A minibinder against a UspA domain-containing protein from a Clostridiales bacterium

The binder covered the edge strand at the target's C-terminus, the stretch of helix leading into it, and one face of a helix near the N-terminus. All structures and outcomes here are a model's predictions, and none was verified by measurement.

Target sequence: MNKILIPIDQSEHSMKSFEYADQLYEKYQSEITVLNVQKKVYDGDKPADEILKRAEEYFNRREIPVVLRAEKTNDIAEKILEISEKDGFDLIIMTSHGMNAGKRLRLGSVTNKVVYHVKTPILVVK

Starting binder, 63 residues: QEEEEHKKKVYPGTITLKSGEIFPVPLIVKPDFDISKTPGLSKESLKKTGVILNDPKEEIPLQ

Modelled complex:
């Protein structure tokens, strides 16, 4: 398991993705890339460098190498898919957003669209 | 057959984090994906990272 892609937004849900990536790194020394993708036109989100700083702090404190990437696009899911295929990622880790103790997996709109089209294996984390 | 192209195979699973927290983590792959022959994504390999996968099932793509 060589290259891991972790798309994140500004939510606190990303921490579980980082915790699992830590466990992957411990066993397999995987290359971890944390990716923030935002829309060009309107963005209520924080600046990408502020969002990515949480990942940087998490992994640096644990002495785990991390690649931080920021992208702006008109279609967030399409950019995630493009990067996963073009850069040869082996696994995508994304959050489910809104997954409760319900009977089926509920995905946020971006995650759902990525899952629909994805060719790379994807692990969905609550 | 376009709809078949978008179908996914879902491995239900659970993760145990170092914190002791346990929660569901499905692994979603293309229908022709053979997890038993994929280095680093086998049930045994994932178990070492704290992920336990169950038998796969076919799912209609999420919307």
């Amino acid at each position: 398991m060589n290259k891991i892609l972790i798309p994140i937004d500004q939510s606190e849900h990303s921490m579980k993705s980082f915790e699992y990536a830590d466990q992957l790194y411990e066993k397999y020394q995987s290359e971890i890339t944390v990716l923030n993708v935002q829309k060009k036109v309107y963005d209520g989100d924080k600046p990408a460098d502020e969002i990515l700083k949480r990942a940087e702090e998490y992994f640096n404190r644990r002495e785990i190498p991390v690649v931080l990437r920021a992208e702006k696009t008109n279609d967030i899911a399409e950019k995630i898919l493009e990067i996963s295929e073009k850069d040869g990622f082996d696994l995508i880790i994304m959050t489910s957003h809104g997954m409760n103790a319900g009977k089926r997996l509920r995905l946020g709109s971006v995650t759902n669209k990525v899952v629909y089209h994805v060719k790379t294996p994807i692990l969905v984390v609550k | 057959q376009e709809e078949e192209e978008h179908k996914k195979k879902v491995y239900p699973g659970t993760i145990t984090l170092k914190s002791g927290e346990i929660f569901p983590v499905p692994l979603i792959v293309k229908p022709d994906f053979d997890i038993s022959k994929t280095p680093g994504l086998s049930k045994e390999s994932l178990k070492k990272t704290g992920v336990i996968l169950n038998d796969p099932k076919e799912e209609i793509p999420l919307q």

Each candidate carried one or two swaps and was compared with the baseline, the best design up to that point. Swapped residues are always the binder's, and the residues they touched are the target's.

The first candidate carried Pro61→Ile, in a loop where the proline had no steady target contact. The predicted outcome for binding was an improvement, and it became the baseline. Ile61 only grazed Asn112, so the contacts did not explain the gain, though removing a proline may have freed the binder's tail.

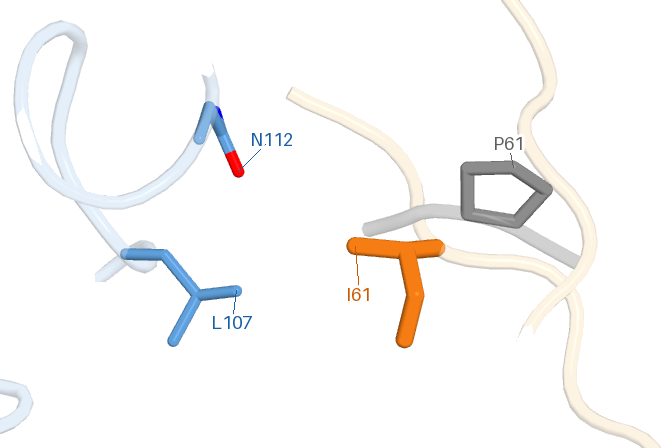
Binder swap Pro61→Ile near target Leu107 and Asn112, with the old side chain gray (overlaid on the new pose), the new one orange and target residues blue. Throughout, dashed lines are the polar contacts of just the one model drawn; the text follows the consensus of the predictions, so the two can differ.

Pro26→Asp came with Ile60→Pro. Pro26, in the binder's second strand, had packed against Val124 and shared a backbone hydrogen bond with it, while Ile60 had no steady contact. This variant was predicted to bind far more tightly, and both swaps joined the baseline. Asp26 kept the backbone bond and formed a salt bridge with Lys126, and binder Pro24 gained a backbone bond to that lysine. Pro60 made no steady contact. Longer strand pairing may have helped, but neither swap was tried alone.

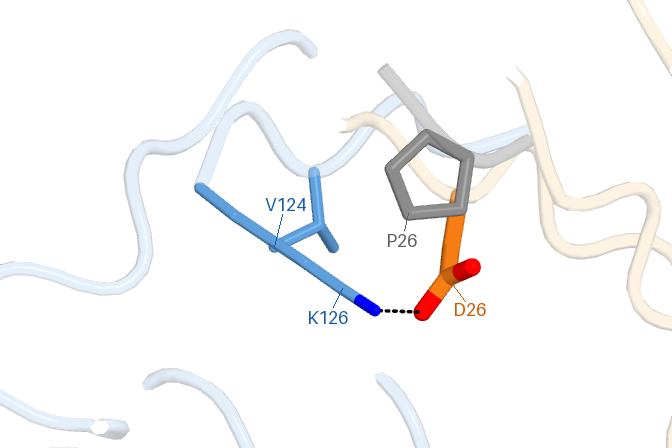
Binder swap Pro26→Asp beside target Val124 and Lys126.

Phe23→Tyr was paired with Thr49→Leu. Phe23, in the second strand, had rested on Lys16. Thr49, in the second helix, had hydrogen-bonded to Tyr20 and packed among Tyr20, Leu24, Lys27 and Tyr28. In modelled binding, the pair was on par with the baseline and was not kept. Tyr23 also reached Val125, while Leu49 lost the bond to Tyr20 and the Tyr28 contact but still packed against the helix.

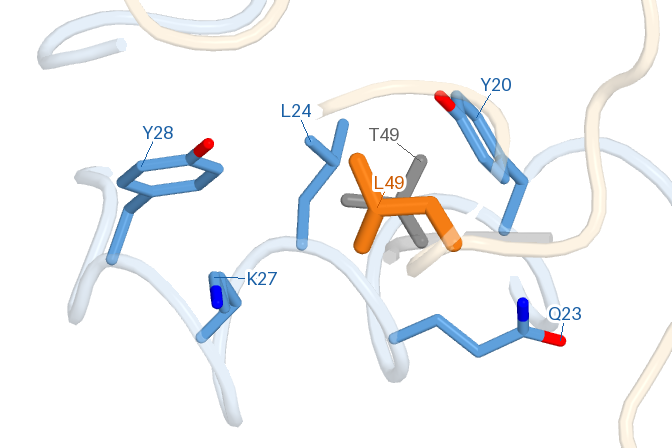
Binder swap Thr49→Leu among target Tyr20, Gln23, Leu24, Lys27 and Tyr28.

Phe23→Tyr was then made alone, again replacing the ring that lay on Lys16. The predicted outcome was essentially no change. Tyrosine lay on the same lysine, and its hydroxyl apparently added nothing.

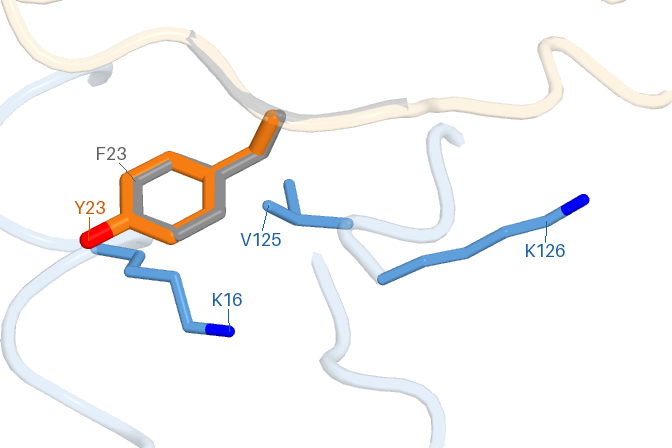
Binder swap Phe23→Tyr near target Lys16, Val125 and Lys126.

Another candidate combined Glu5→Lys, where the first helix had brushed Tyr116, with Phe23→Met at the Lys16 contact. It was expected to bind about as tightly as the baseline. Lys5 had no steady partner, Met23 packed against Lys16 and Val125, and binder Glu21 formed a salt bridge with Lys16. Position 23 seemed not to require a ring.

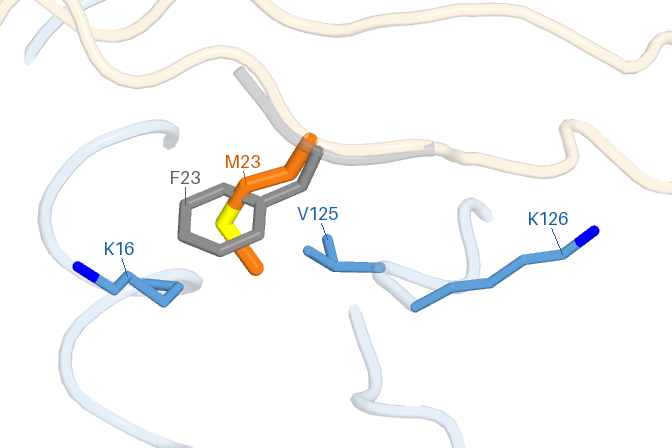
Binder swap Phe23→Met near target Lys16, Val125 and Lys126.

Lys18→Asn and Leu62→Val changed two loop residues. Lys18 had formed salt bridges with Asp22 and Glu26, and Leu62 had skimmed Asn112 and Tyr116. Predicted binding was level with the baseline. Asn18 lost both bridges but kept a backbone hydrogen bond to Gln23, and Val62 made one to Asn112. Either the bridges were worth little, as is common on exposed surfaces, or the second swap compensated.

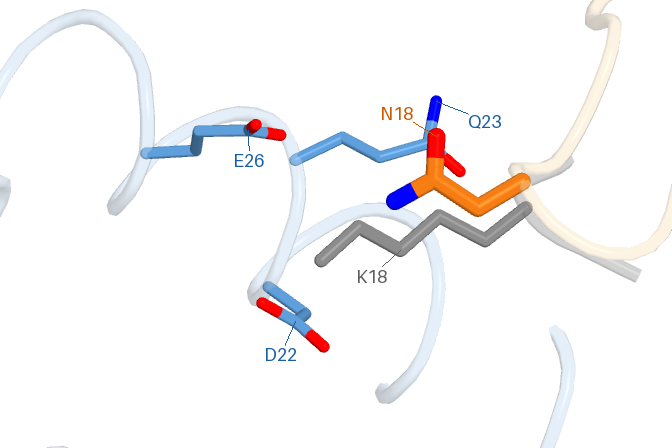
Binder swap Lys18→Asn beside target Asp22, Gln23 and Glu26.

Leu46→Lys altered a second-helix residue that had only grazed Tyr20. The predicted outcome was a large decline, and the baseline stood. Lys46 had no steady contact, binder Leu17 came off Lys16 and Tyr20, and binder Lys18 lost its bridge to Asp22. So light a contact hardly explained the drop; the leucine may have supported the binder's own fold.

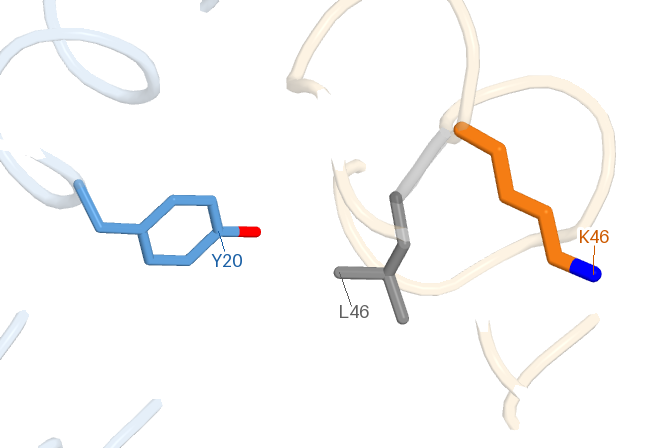
Binder swap Leu46→Lys near target Tyr20.

Leu41→Gln replaced a loop leucine that had packed against Met1 and Pro121. This variant was predicted to bind less tightly. Gln41 stayed on Pro121 and hydrogen-bonded to the Asp90 backbone, but left Met1. A polar amide was probably a poor substitute between two nonpolar side chains.

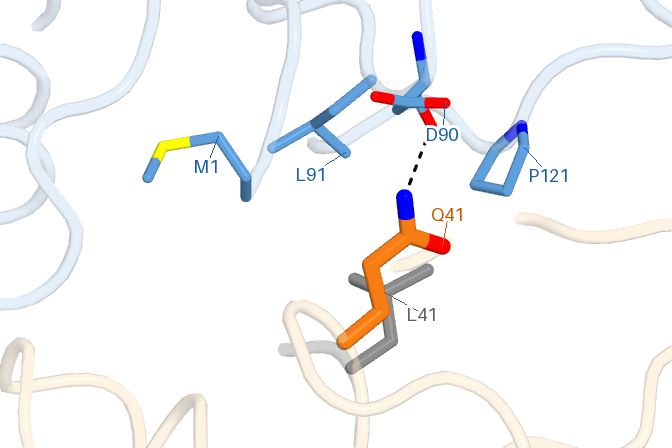
Binder swap Leu41→Gln among target Met1, Asp90, Leu91 and Pro121.

Thr49→Leu was next made alone, at the threonine that bonded to Tyr20 and packed against the surrounding helix. In modelled binding, it matched the baseline. Leu49 lay against Tyr20, Gln23, Leu24 and Lys27, suggesting that nonpolar packing could stand in for the hydroxyl's bond.

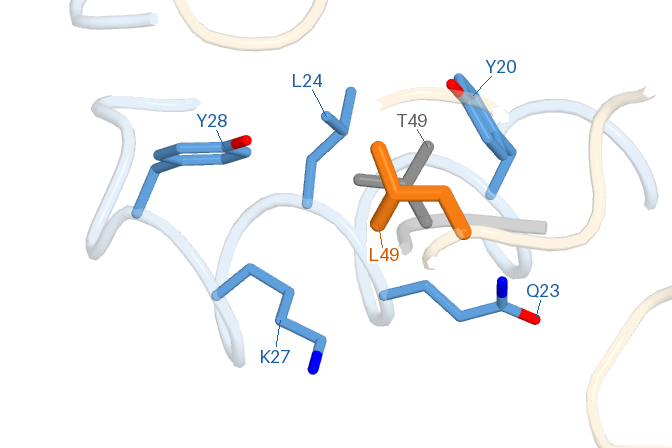
Binder swap Thr49→Leu against target Tyr20, Gln23, Leu24, Lys27 and Tyr28.

Ile15→Tyr came with Ser45→Thr. Ile15, in the first strand, had packed against Tyr20, and Ser45, in the second helix, had lightly met Tyr28. The predicted outcome was a decline. Tyr15 added contact with Val125 and a bond to the Lys16 backbone, and Thr45 settled against Tyr28, but binder Leu17 lost Lys16 and Tyr20. The larger ring may have crowded that leucine, though neither swap was isolated.

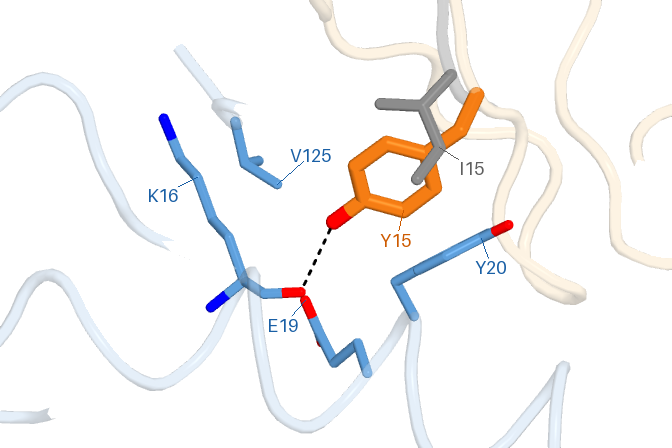
Binder swap Ile15→Tyr among target Lys16, Glu19, Tyr20 and Val125.

Thr49→Gln put a longer polar side chain at the site touching Tyr20, Leu24, Lys27 and Tyr28. The variant was expected to bind less tightly than the baseline. Gln49 retained a backbone bond to Gln23 but packed only against Lys27. Since leucine had been tolerated without the bond to Tyr20, lost packing was the likelier cause.

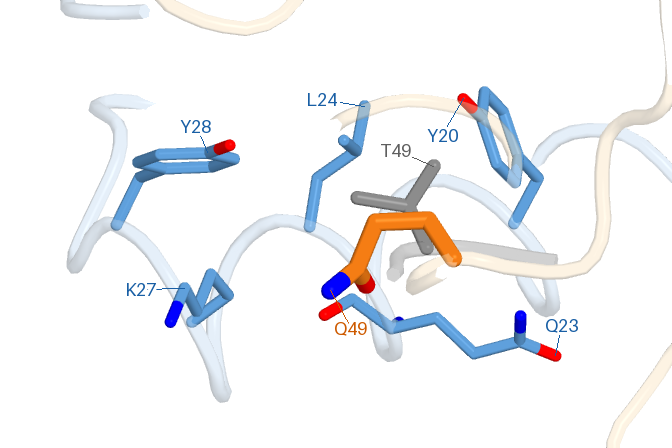
Binder swap Thr49→Gln near target Tyr20, Gln23, Leu24, Lys27 and Tyr28.

Leu27→Phe and Leu41→Arg replaced the second-strand leucine on Leu123 and the loop leucine on Met1 and Pro121. In predicted binding, the pair was inferior to the baseline. Phe27 added Pro121 and Arg41 added Asp90 to their existing contacts. A charge at the nonpolar site was a plausible cause, given the glutamine result, but Phe27 could have contributed.

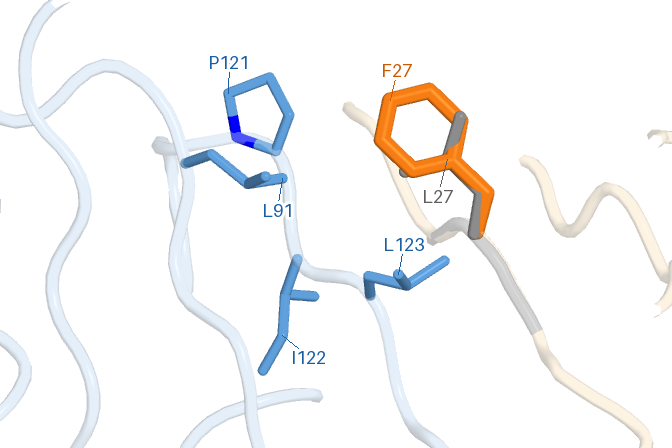
Binder swap Leu27→Phe near target Leu91, Pro121, Ile122 and Leu123.

Ile15→Val shortened a residue on Tyr20, while Asp26→Ile replaced the partner of Val124 and Lys126. The predicted outcome was a decline. Val15 still touched Tyr20. Ile26 kept the backbone bond and traded the salt bridge for packing against Leu105 and Val124, while binder Ile28 lost its packing on Ile122. Either swap could have been responsible.

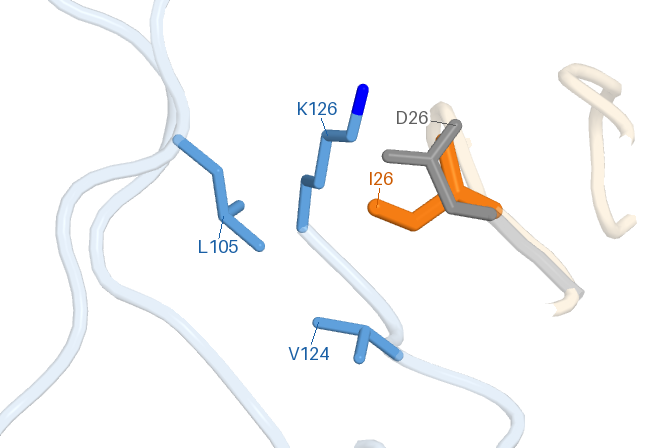
Binder swap Asp26→Ile near target Leu105, Val124 and Lys126.

Leu17→Gln was combined with Lys48→Ile. Leu17, in the first strand, had spanned Lys16, Glu19 and Tyr20, and Lys48, in the second helix, had brushed Lys27. This variant was predicted to bind less tightly. Gln17 touched only Glu19, and Ile48 had no steady contact. Lost nonpolar cover over Tyr20 and the stem of Lys16 was a likely reason, although unproven in a double swap.

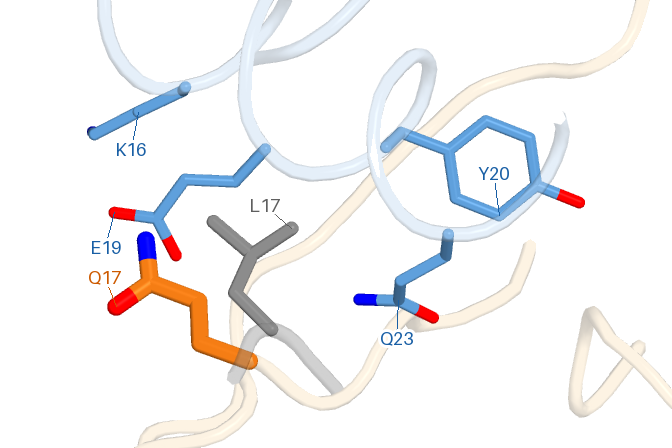
Binder swap Leu17→Gln near target Lys16, Glu19, Tyr20 and Gln23.

Glu5→Arg and Leu17→Phe revisited the light Tyr116 contact and the leucine across Lys16, Glu19 and Tyr20. Modelled binding was on par with the baseline. Arg5 found no steady partner, and Phe17 preserved all three of the leucine's contacts, consistent with a preference for nonpolar bulk there.

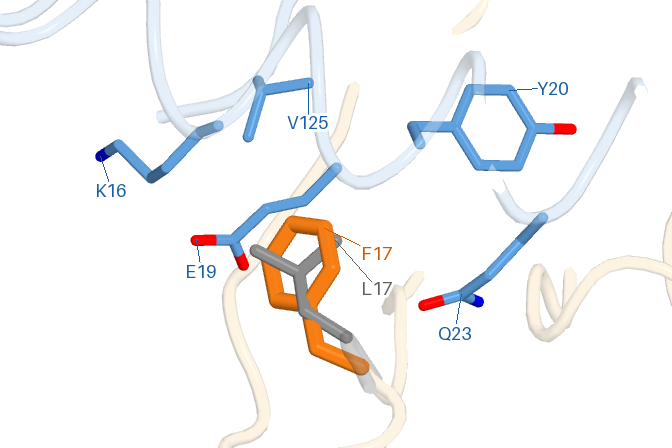
Binder swap Leu17→Phe near target Lys16, Glu19 and Tyr20.

Phe23→Ile and Asp26→Ser changed the residues facing Lys16 and Lys126, respectively. The predicted outcome was no real change. Ile23 packed against Lys16 and Val125, and binder Glu21 bridged to Lys16. Ser26 kept only the backbone bond to Val124. The Lys126 salt bridge therefore looked dispensable, unless the new contacts offset its loss.

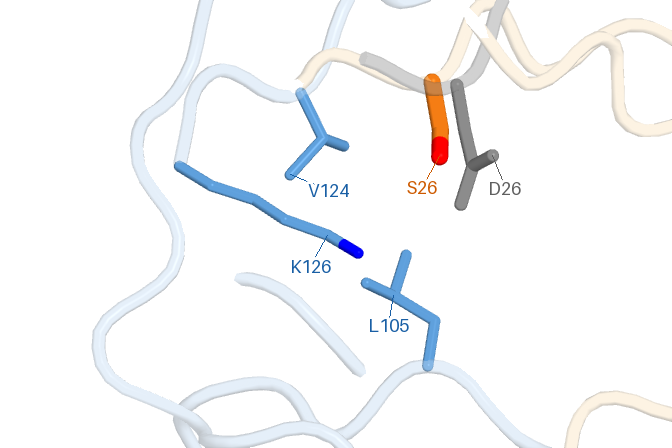
Binder swap Asp26→Ser near target Leu105, Val124 and Lys126.

Thr16→Arg changed a first-strand residue whose only contact was a backbone hydrogen bond to Gln23. The variant was expected to bind about as tightly as the baseline. Arg16 kept that bond and added nothing, probably because its side chain pointed away from the target.

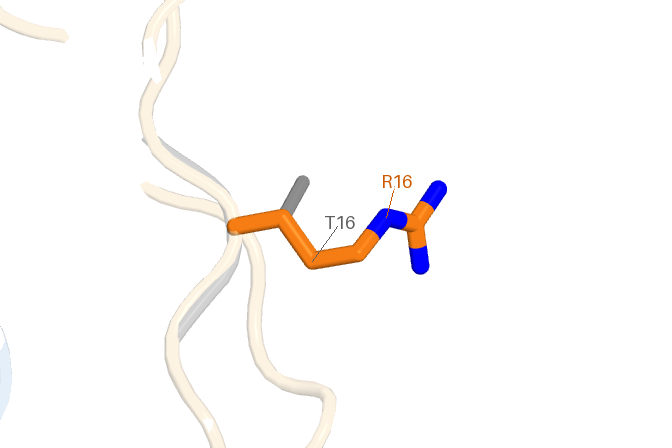
Binder swap Thr16→Arg, with no target residue close enough to be drawn.

Leu27→Tyr came with Ile61→Leu. Leu27 had rested on Leu123, and Ile61, in this baseline, on Val115 and Tyr116. In predicted binding, the pair equalled the baseline and was not adopted. Tyr27 also reached Pro121, which binder Leu41 left, and Leu61 kept only Val115. Gains and losses may have cancelled.

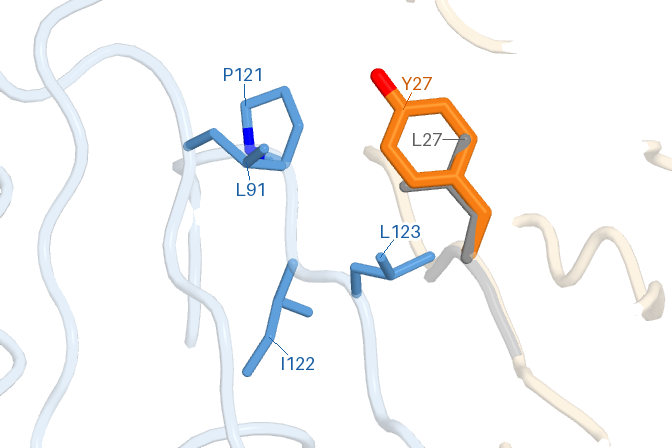
Binder swap Leu27→Tyr near target Leu91, Pro121, Ile122 and Leu123.

The best design overall was the second candidate, carrying Pro61→Ile, Pro26→Asp and Ile60→Pro. It was predicted to bind far better than the start, with a confidently modelled interface.

Final binder: QEEEEHKKKVYPGTITLKSGEIFPVDLIVKPDFDISKTPGLSKESLKKTGVILNDPKEEPILQ

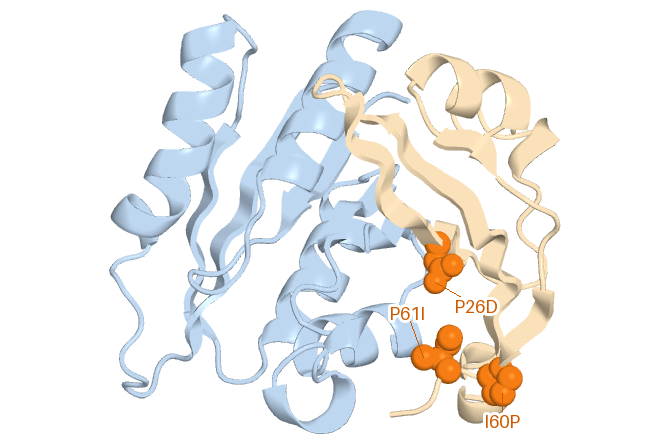
The final complex, with the target pale blue, the binder pale orange and the side chains that differ from the start as orange spheres.

The predictions favored a binder strand paired along the target's edge, with backbone bonds from binder positions 24, 26 and 28 to target Lys126, Val124 and Ile122. Nonpolar binder residues at 25, 27, 28 and 29 covered the target from Pro121 to Val125, and Ile61 lay on target Val115 and Tyr116. Binder position 26 did well with aspartate or serine, and position 23 accepted aromatic or aliphatic side chains.

Around target Tyr20, the predictions favored isoleucine at binder position 15, leucine or phenylalanine at 17, and threonine or leucine at 49. They also favored leucine at 41, against target Met1 and Pro121, and at 46, despite its slight contact. The swaps to avoid were glutamine at 41 or 49 and especially lysine at 46. Glutamine at 17, arginine at 41, tyrosine or valine at 15 and isoleucine at 26 were also suspect, though seen only in double swaps. Overall, preserving backbone pairing and nonpolar packing appeared to matter more than any single salt bridge.